Nanobody design against an Actinomycetes trypsin-like peptidase domain-containing protein

Target sequence: MVSVDVRGGRGVIGSGFRVAIPGIVVTNAHILQGATEVSVILRNGTRRTARVLGSAPDYDIAALQVDDSGLPPLHSRSGLADVRTGDPVLTIGYQHGAADAVTSGTVRALNHPVRLGDGGAEIGVVQTDAAITLDAGWGPLVNTRGEVLGVLTTIATPRNETGSTGSTFAIPVDVARREAMKIVAGA

Starting nanobody, numbered sequentially like the target: EVQLQASGGGFVQPGGSLRLSCAASGSTSGFFMRGWFRQAPGKEREFVSAISLGGSPRSYYADSVKGRFTISRDNSKNTVYLQMNSLRAEDTATYYCAPIRDLFGLGPEDYWGQGTQVTVSS

Computed backbone of the complex, before any changes:
């Protein structure tokens, strides 16, 4: 996990996570809106300038390239085919000055319809009751084995707000994977 | 279903060169990139290089091989190549070719075949 520090626009701090290709960080697209400078902060506190490779705002996914490719790769292979409601999950985020903000919960729904941002089509997301801290950045939703199930997002608007207290939404890992790969490959 | 065949390994002295080939049979239309990974005995598998299959090629390299290895493709033959120059003893490993569907890596469930052995020894 790394922190993503965004200058310009909204001045947002978020979280990102690393993937198999060194120097590539996946984060949310919405935190990059209006950015003039993007940096990645490593666990040891080192700051690296990041270049935005591109974004898929309809899915709230962006990919960054970091100059220092010495970052360890993410070792995770996961899909949702064997995931069930009630399965235990963890959220992993970065709090400023802390190593990780880890919360726990369960899968509440799969393929839950939400809208990301303005005017976008509905997409199916993972819904969880894992707790959210307002000061934490957002990163991967993982299972108890550390396998990524999705990418947390704060801009989802569900169709029905009733009973959504404490709800957290994640872009499914297969969607995040596909969109991030398109960005990296230049598709 | 795509099947990948890695070839071109061998024995080489330090400073030498080898060219690996990764030929695909079947459709690759669902895959955006192809990659080379390597595993030395007693070590975890590590990323070596990847190249995009569509559009203008985009290439990525591990730090340990930048400037020495060059990845390339020939889409008419469904083949990706890894030109390895200035080889060192630490490059000794089994090299695997794999389709890259996503950036979260190749876990135990991904197929990577038998690979091709590269041995750099004086």
């Amino acid at each position: 996990m790394v922190s993503v520090d965004v200058r310009g626009g909204r001045g947002v701090i978020g979280s990102g996570f690393r993937v198999a290709i060194p120097g590539i960080v996946v984060t949310n697209a919405h935190i990059l809106q209006g950015a003039t400078e993007v940096s990645v902060i490593l666990r040891n506190g080192t700051r690296r300038t990041a270049r935005v490779l591109g974004s898929a705002p309809d899915y709230d996914i962006a990919a960054l390239q970091v100059d220092d490719s010495g970052l360890p790769p993410l070792h995770s292979r996961s899909g949702l085919a064997d995931v069930r409601t009630g399965d235990p999950v963890l959220t992993i985020g970065y709090q400023h000055g802390a190593a990780d903000a880890v919360t726990s919960g369960t899968v509440r729904a799969l393929n839950h319809p939400v809208r990301l941002g303005d005017g976008g089509a509905e997409i199916g997301v993972v819904q969880t009751d894992a707790a959210i801290t307002l000061d934490a950045g957002w990163g991967p939703l993982v299972n108890t084995r550390g396998e990524v199930l999705g990418v947390l997002t704060t801009i989802a608007t569900p169709r029905n707000e009733t009973g959504s207290t404490g709800s957290t939404f994640a872009i499914p890992v297969d969607v995040a994977r596909r969109e991030a790969m398109k960005i990296v490959a230049g598709a | 279903e795509v099947q990948l065949q890695a070839s071109g390994g061998g024995f080489v002295q330090p400073g030498g060169s080898l060219r690996l080939s990764c030929a695909a049979s079947g459709s690759t239309s669902g895959f955006f990139m192809r990659g080379w990974f390597r595993q030395a005995p007693g070590k975890e598998r590590e990323f070596v290089s990847a190249i995009s299959l569509g559009g203008s090629p985009r290439s990525y390299y591990a730090d340990s091989v930048k400037g020495r290895f060059t990845i390339s493709r020939d889409n008419s033959k469904n083949t990706v190549y890894l030109q390895m120059n200035s080889l060192r003893a630490e490059d000794t490993a089994t090299y695997y070719c794999a389709p890259i569907r996503d950036l979260f890596g190749l876990g135990p469930e991904d197929y990577w075949g038998q690979g091709t052995q590269v041995t750099v020894s004086s």

All structures and binding outcomes here are computational predictions, not measurements.

Round 1 makes M33→I and S52→G in the binder. In the predictions, this variant seems to bind more strongly than the starting design, and it becomes the incumbent. In CDR1, I33 keeps methionine's contacts with target M181 and A185 and adds V184, a nonpolar helix surface suited to a branched hydrocarbon. In CDR2, G52 only grazes target A185, while binder R58 gains target L53 and binder I100 gains target I21. The pair may let the binder sit more snugly, but neither substitution is isolated.

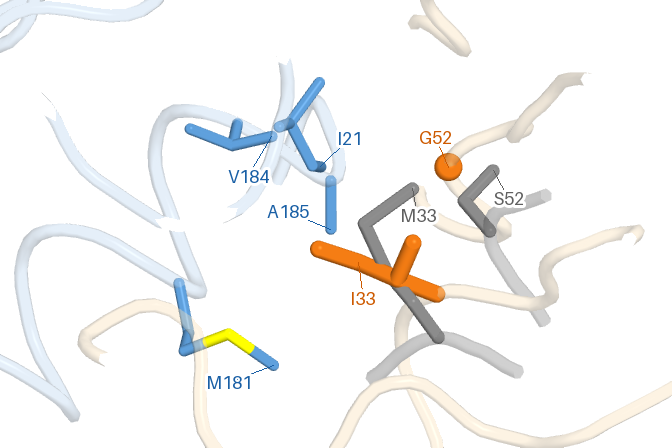
M33→I and S52→G, with old side chains gray, new ones orange, and target I21, M181, V184 and A185 blue. The close-ups each come from a single predicted structure, whose polar contacts are dashed; the text counts only contacts that most of the models share.

Round 2 tries I33→R, R58→T and I100→M. The predicted effect on binding is severely detrimental, and the variant cannot be placed reliably. Arginine at 33 would bring charge against nonpolar target M181, V184 and A185. Threonine is probably too short to replace R58's hydrogen bonds to the backbone of target L53 and I183, and I100's fit against target I21 may also suffer.

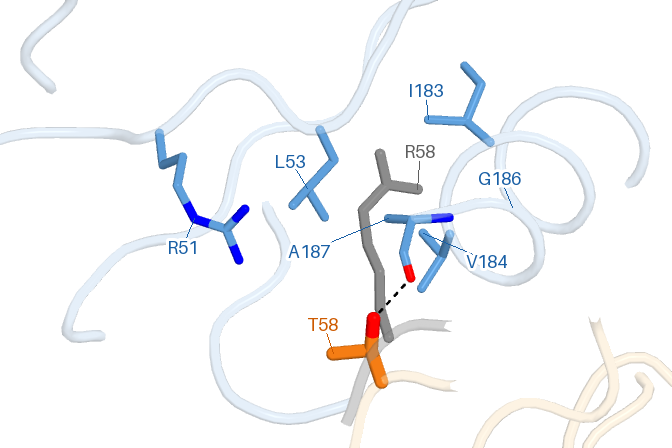
R58→T, with target R51, L53, I183 and V184.

Round 3 combines F32→L, G52→V and D102→Y. Computationally, this binder compares very unfavorably with the incumbent. No dependable complex emerges, so any cause is inferred. Tyrosine cannot keep D102's salt bridge to target R177, and valine may crowd the space between G52 and target A185.

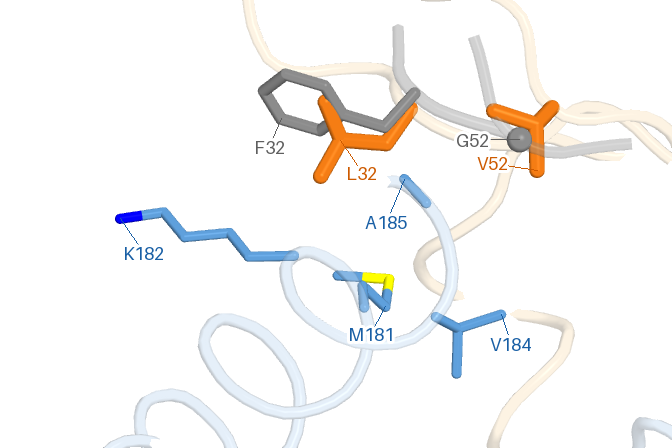
F32→L and G52→V, with target M181, K182, V184 and A185.

Round 4 introduces F32→Y and G55→D. Relative to the incumbent, they give an equivalent predicted binder and are not kept. Y32 rests on target M181 and A185, where phenylalanine only brushed A185, and D55 stays marginal near target G186. Binder F104 loses target A180, possibly offsetting the added packing.

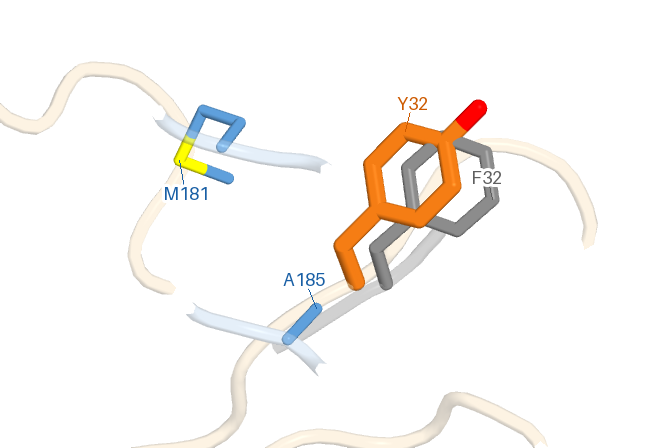
F32→Y, with target M181 and A185.

Round 5 makes F32→Q, G105→A and L106→P. The modelled variant appears to bind more strongly than the incumbent and replaces it. Q32 skims target M181, K182 and A185. In CDR3, A105 lightly meets target A20 and S76, and P106 just reaches target H75. These faint contacts do not explain the gain, especially as binder D102 loses a hydrogen bond to target S76. Alanine and proline both restrict the backbone, so a stiffer loop is one possibility.

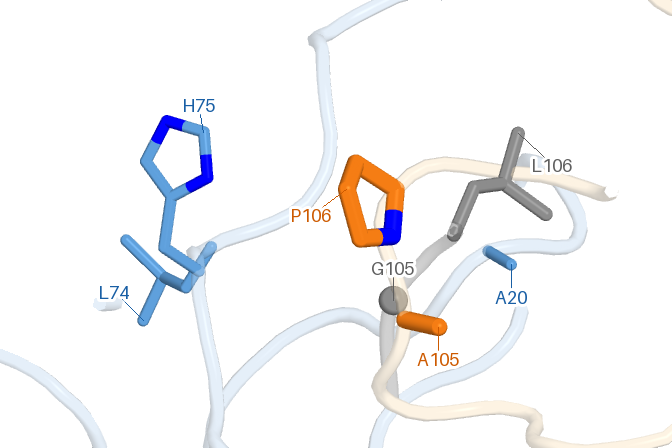
G105→A and L106→P, with target A20, L74 and H75.

Round 6 pairs I33→V with F104→L. The computed effect on binding is detrimental, so the incumbent stays. The shorter V33 loses target I21. F104 lies against target F17, V19, S76, V173, A176 and R177, whereas leucine keeps only S76 and R177 and drops a backbone hydrogen bond to S76. This largely hydrophobic pocket seems better filled by an aromatic ring.

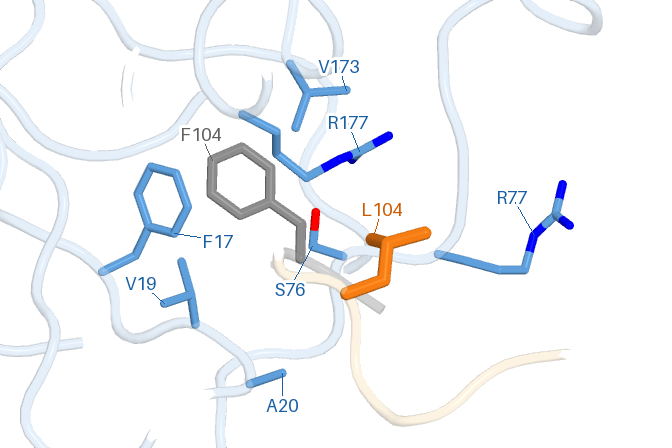
F104→L, with target F17, V19, S76, V173 and R177.

Round 7 tries L53→M and G55→R in the binder. Computationally, the variant binds comparably to the incumbent, which stays. Either side chain at 53 only grazes target A185. Backbone hydrogen bonds from binder 54 and 55 to target A185 and G186 disappear without evident cost, suggesting some latitude along the end of the target chain.

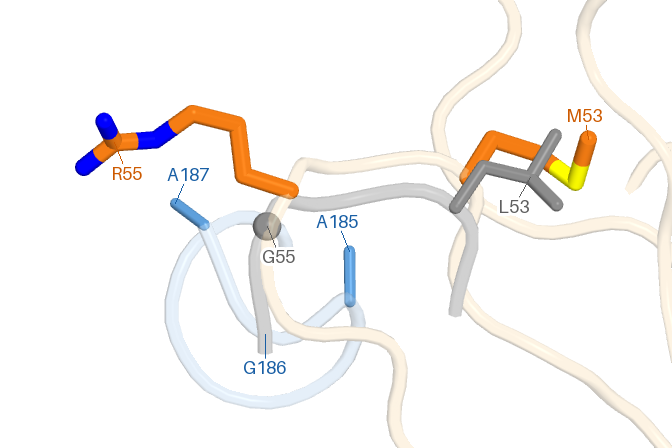
L53→M and G55→R, with target A185, G186 and A187.

Round 8 combines binder L53→M with A105→V. Relative to the incumbent, the result is an equivalent binder by prediction, and neither substitution is retained. M53 gains a backbone hydrogen bond with target A185, and V105 settles against target S76, which alanine only brushed. Extra contacts at these margins apparently add little.

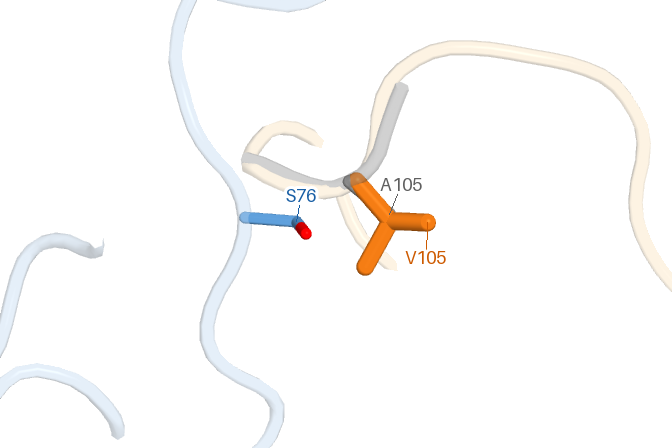
A105→V, with target S76.

Round 9 introduces G54→S, S56→G and R101→L. The variant seems, as modelled, to bind about as strongly as the incumbent and is set aside. Binder positions 54 to 56 lose their backbone hydrogen bonds to target A185 and G186. Perhaps in compensation, binder R58 gains target G186 and no longer lies near the like charge of target R51. Position 101 hardly reaches target M181 with either side chain.

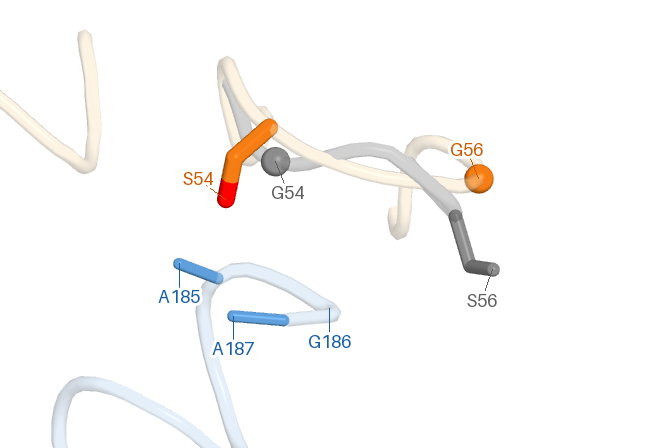
G54→S and S56→G, with target A185, G186 and A187.

Round 10 makes G52→V, G54→R and R101→I. The expected effect on binding is strongly detrimental, with no trustworthy placement of the binder. In the incumbent, G52 lies beside target V184 and A185, G54 bonds to the A185 backbone, and R101 is peripheral. Replacing both glycines may obstruct CDR2's approach. G52→V, shared with round 3, is a suspect.

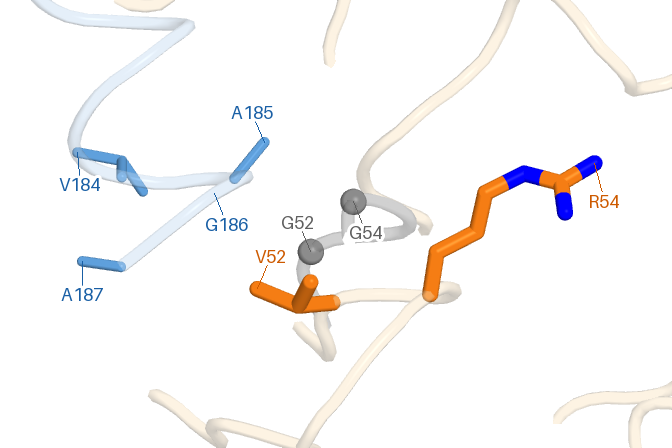
G52→V and G54→R, with target V184, A185, G186 and A187.

Round 11 tries G55→L, S56→R, L103→V and F104→G. Computationally, this binder compares unfavorably with the incumbent. V103 keeps the backbone hydrogen bond with target A20 and meets R177, but gives up target I21, A180 and V184. G104 has no side chain to fill phenylalanine's pocket. New CDR2 backbone bonds, from R56 to target A187 and R58 to target A185, apparently cannot make up for the lost hydrophobic packing.

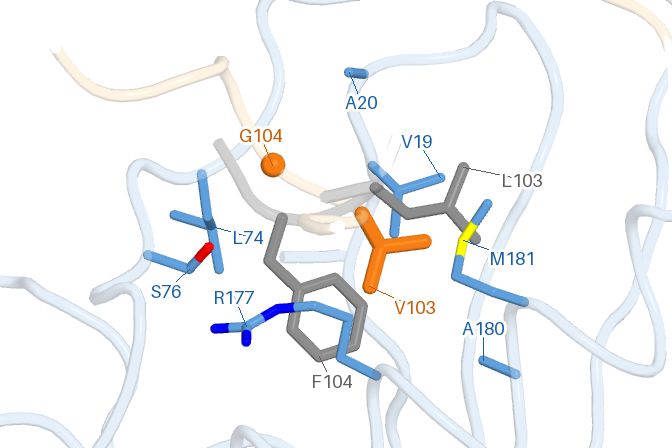
L103→V and F104→G, with target V19, A20, R177, A180 and M181.

Round 12 combines I33→V, G55→K, S59→A and I100→V. Relative to the incumbent, they yield an equivalent predicted binder and are not adopted. V33 loses target I21 and V184, and V100 loosens from target I21. K55 preserves the backbone bond to target G186, and position 59 still just skims target Q65. Tolerance of V33 here points toward F104→L as the liability in round 6, without proving it.

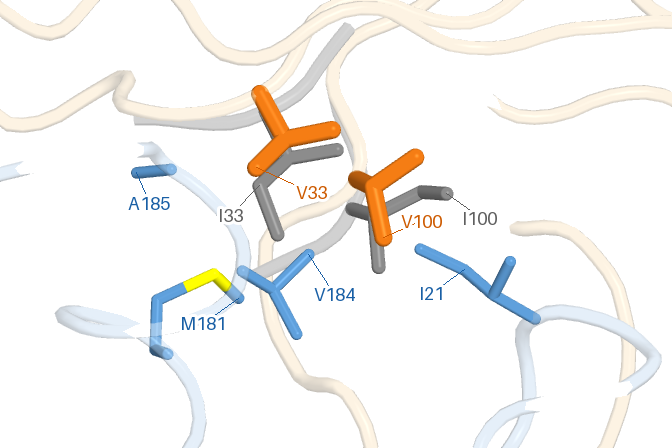
I33→V and I100→V, with target I21, M181, V184 and A185.

Round 13 introduces L53→T, G55→S, S59→F and D102→S in the binder. The predicted effect on binding is detrimental. T53 and F59 make no lasting target contact, and the backbone bonds of binder 55 and 56 shift from target G186 to A187. Neutral S102 loses the salt bridge and packing with target R177, a plausible cause among several simultaneous changes.

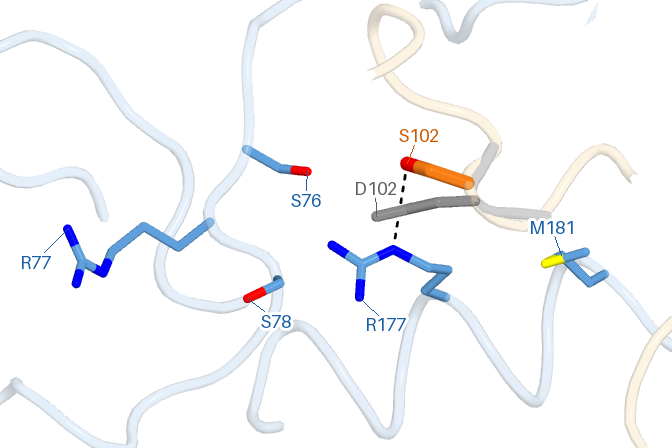
D102→S, with target S76, S78, R177 and M181.

Round 14 makes R34→M, G54→S, G55→I and G107→N. In the predictions, this variant seems to bind more strongly than the incumbent, and all four substitutions carry forward. The S54 hydroxyl bonds to the backbone of target A185, replacing glycine's backbone bond. I55 gives up the bond to target G186, binder S56 moves its own to target A187, and binder Q32 now leans on target M181. M34 and N107 have no sustained target contact, though they might influence loop shape. G54→S also appears in the neutral round 9, so the gain belongs to the set.

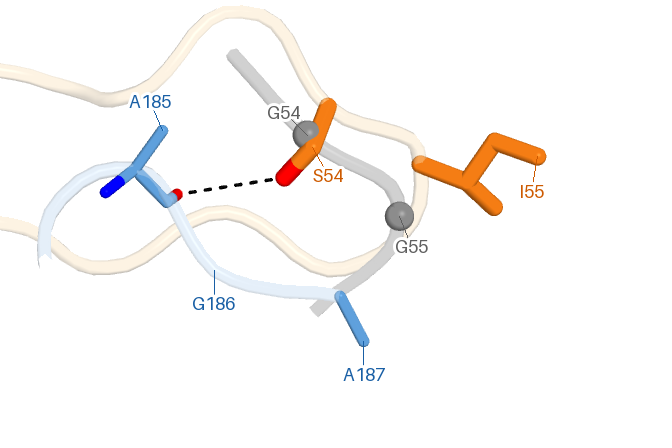
G54→S and G55→I, with target A185, G186 and A187.

Round 15 tries R58→M, R101→V and F104→I. Computationally, the variant binds less well than the new incumbent. M58 still lies against target L53 and G186 but cannot make arginine's hydrogen bonds to the backbone of target L53 and I183. I104 keeps target F17 and R177 and adds V148, while losing V19, V26, V173, A176 and A180. Position 101 remains peripheral, so the other two are likelier causes.

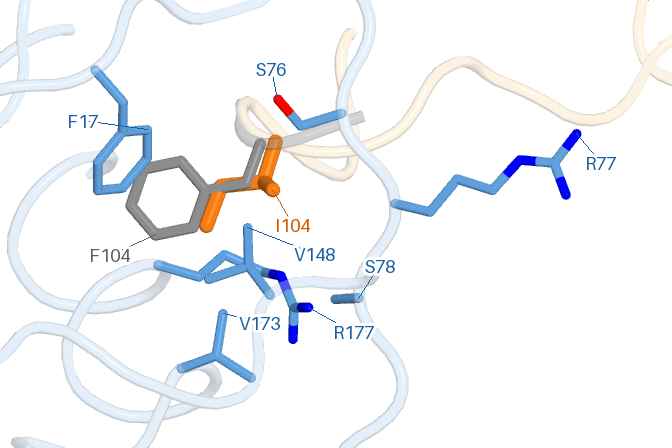
F104→I, with target F17, V148, V173 and R177.

Round 16 combines G52→V, I55→V, D102→Y and F104→L. Relative to the incumbent, they make a far poorer predicted binder, with no credible bound arrangement. I55 only grazes target A187, so its replacement probably matters least. The others remove the aspartate that engages target R177 and S78, take the ring out of the pocket, and again add bulk at 52.

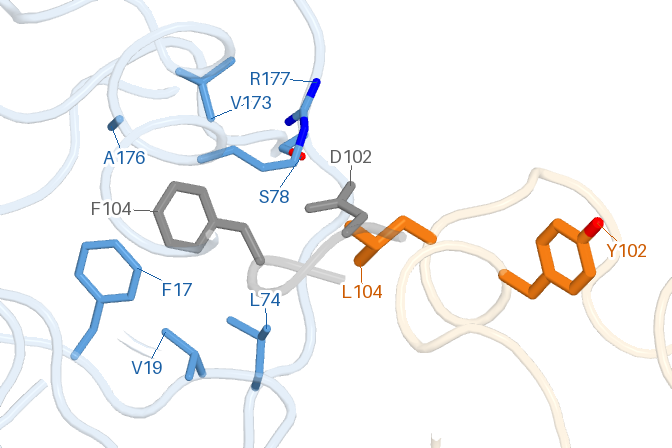
F104→L and D102→Y laid onto the incumbent's pose, with target F17, V19, S78, V173 and R177.

The best design overall comes from round 14 and is predicted to bind far better than the start. It carries F32→Q, M33→I, R34→M, S52→G, G54→S, G55→I, G105→A, L106→P and G107→N.

Final sequence: EVQLQASGGGFVQPGGSLRLSCAASGSTSGFQIMGWFRQAPGKEREFVSAIGLSISPRSYYADSVKGRFTISRDNSKNTVYLQMNSLRAEDTATYYCAPIRDLFAPNPEDYWGQGTQVTVSS

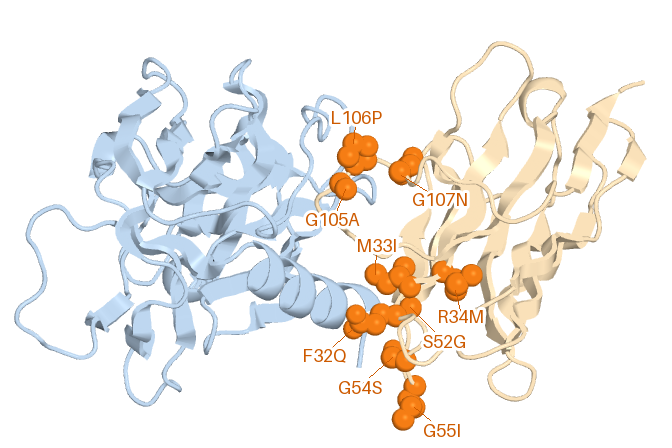
The final complex, with the target pale blue, the binder pale orange, and side chains that differ from the start as orange spheres.

Against this target, the predictions favor a CDR3 with an acidic residue followed by two large hydrophobic ones. Binder D102 pairs with target R177, L103 covers target V19, I21, A180, M181 and V184, and the F104 ring fills the pocket around target F17 and V173. Branched nonpolar residues at binder 33 and 100 extend the packing over target I21 and the helix bearing M181. Framework F47 and Y60 also meet target I21, though neither is varied.

In CDR2, the favored design has glycine at 52, serines at 54 and 56 along the target's terminal backbone, and arginine at 58 donating hydrogen bonds. Binder 32 and 55 accept varied side chains, and extra contacts at the margins do not reliably help. The predictions argue against valine at binder 52, charge at 33, losing the hydrogen bond donor at 58 or the acid at 102, and shrinking 103 or 104. Each of these cautions is inferred from substitutions made in combination.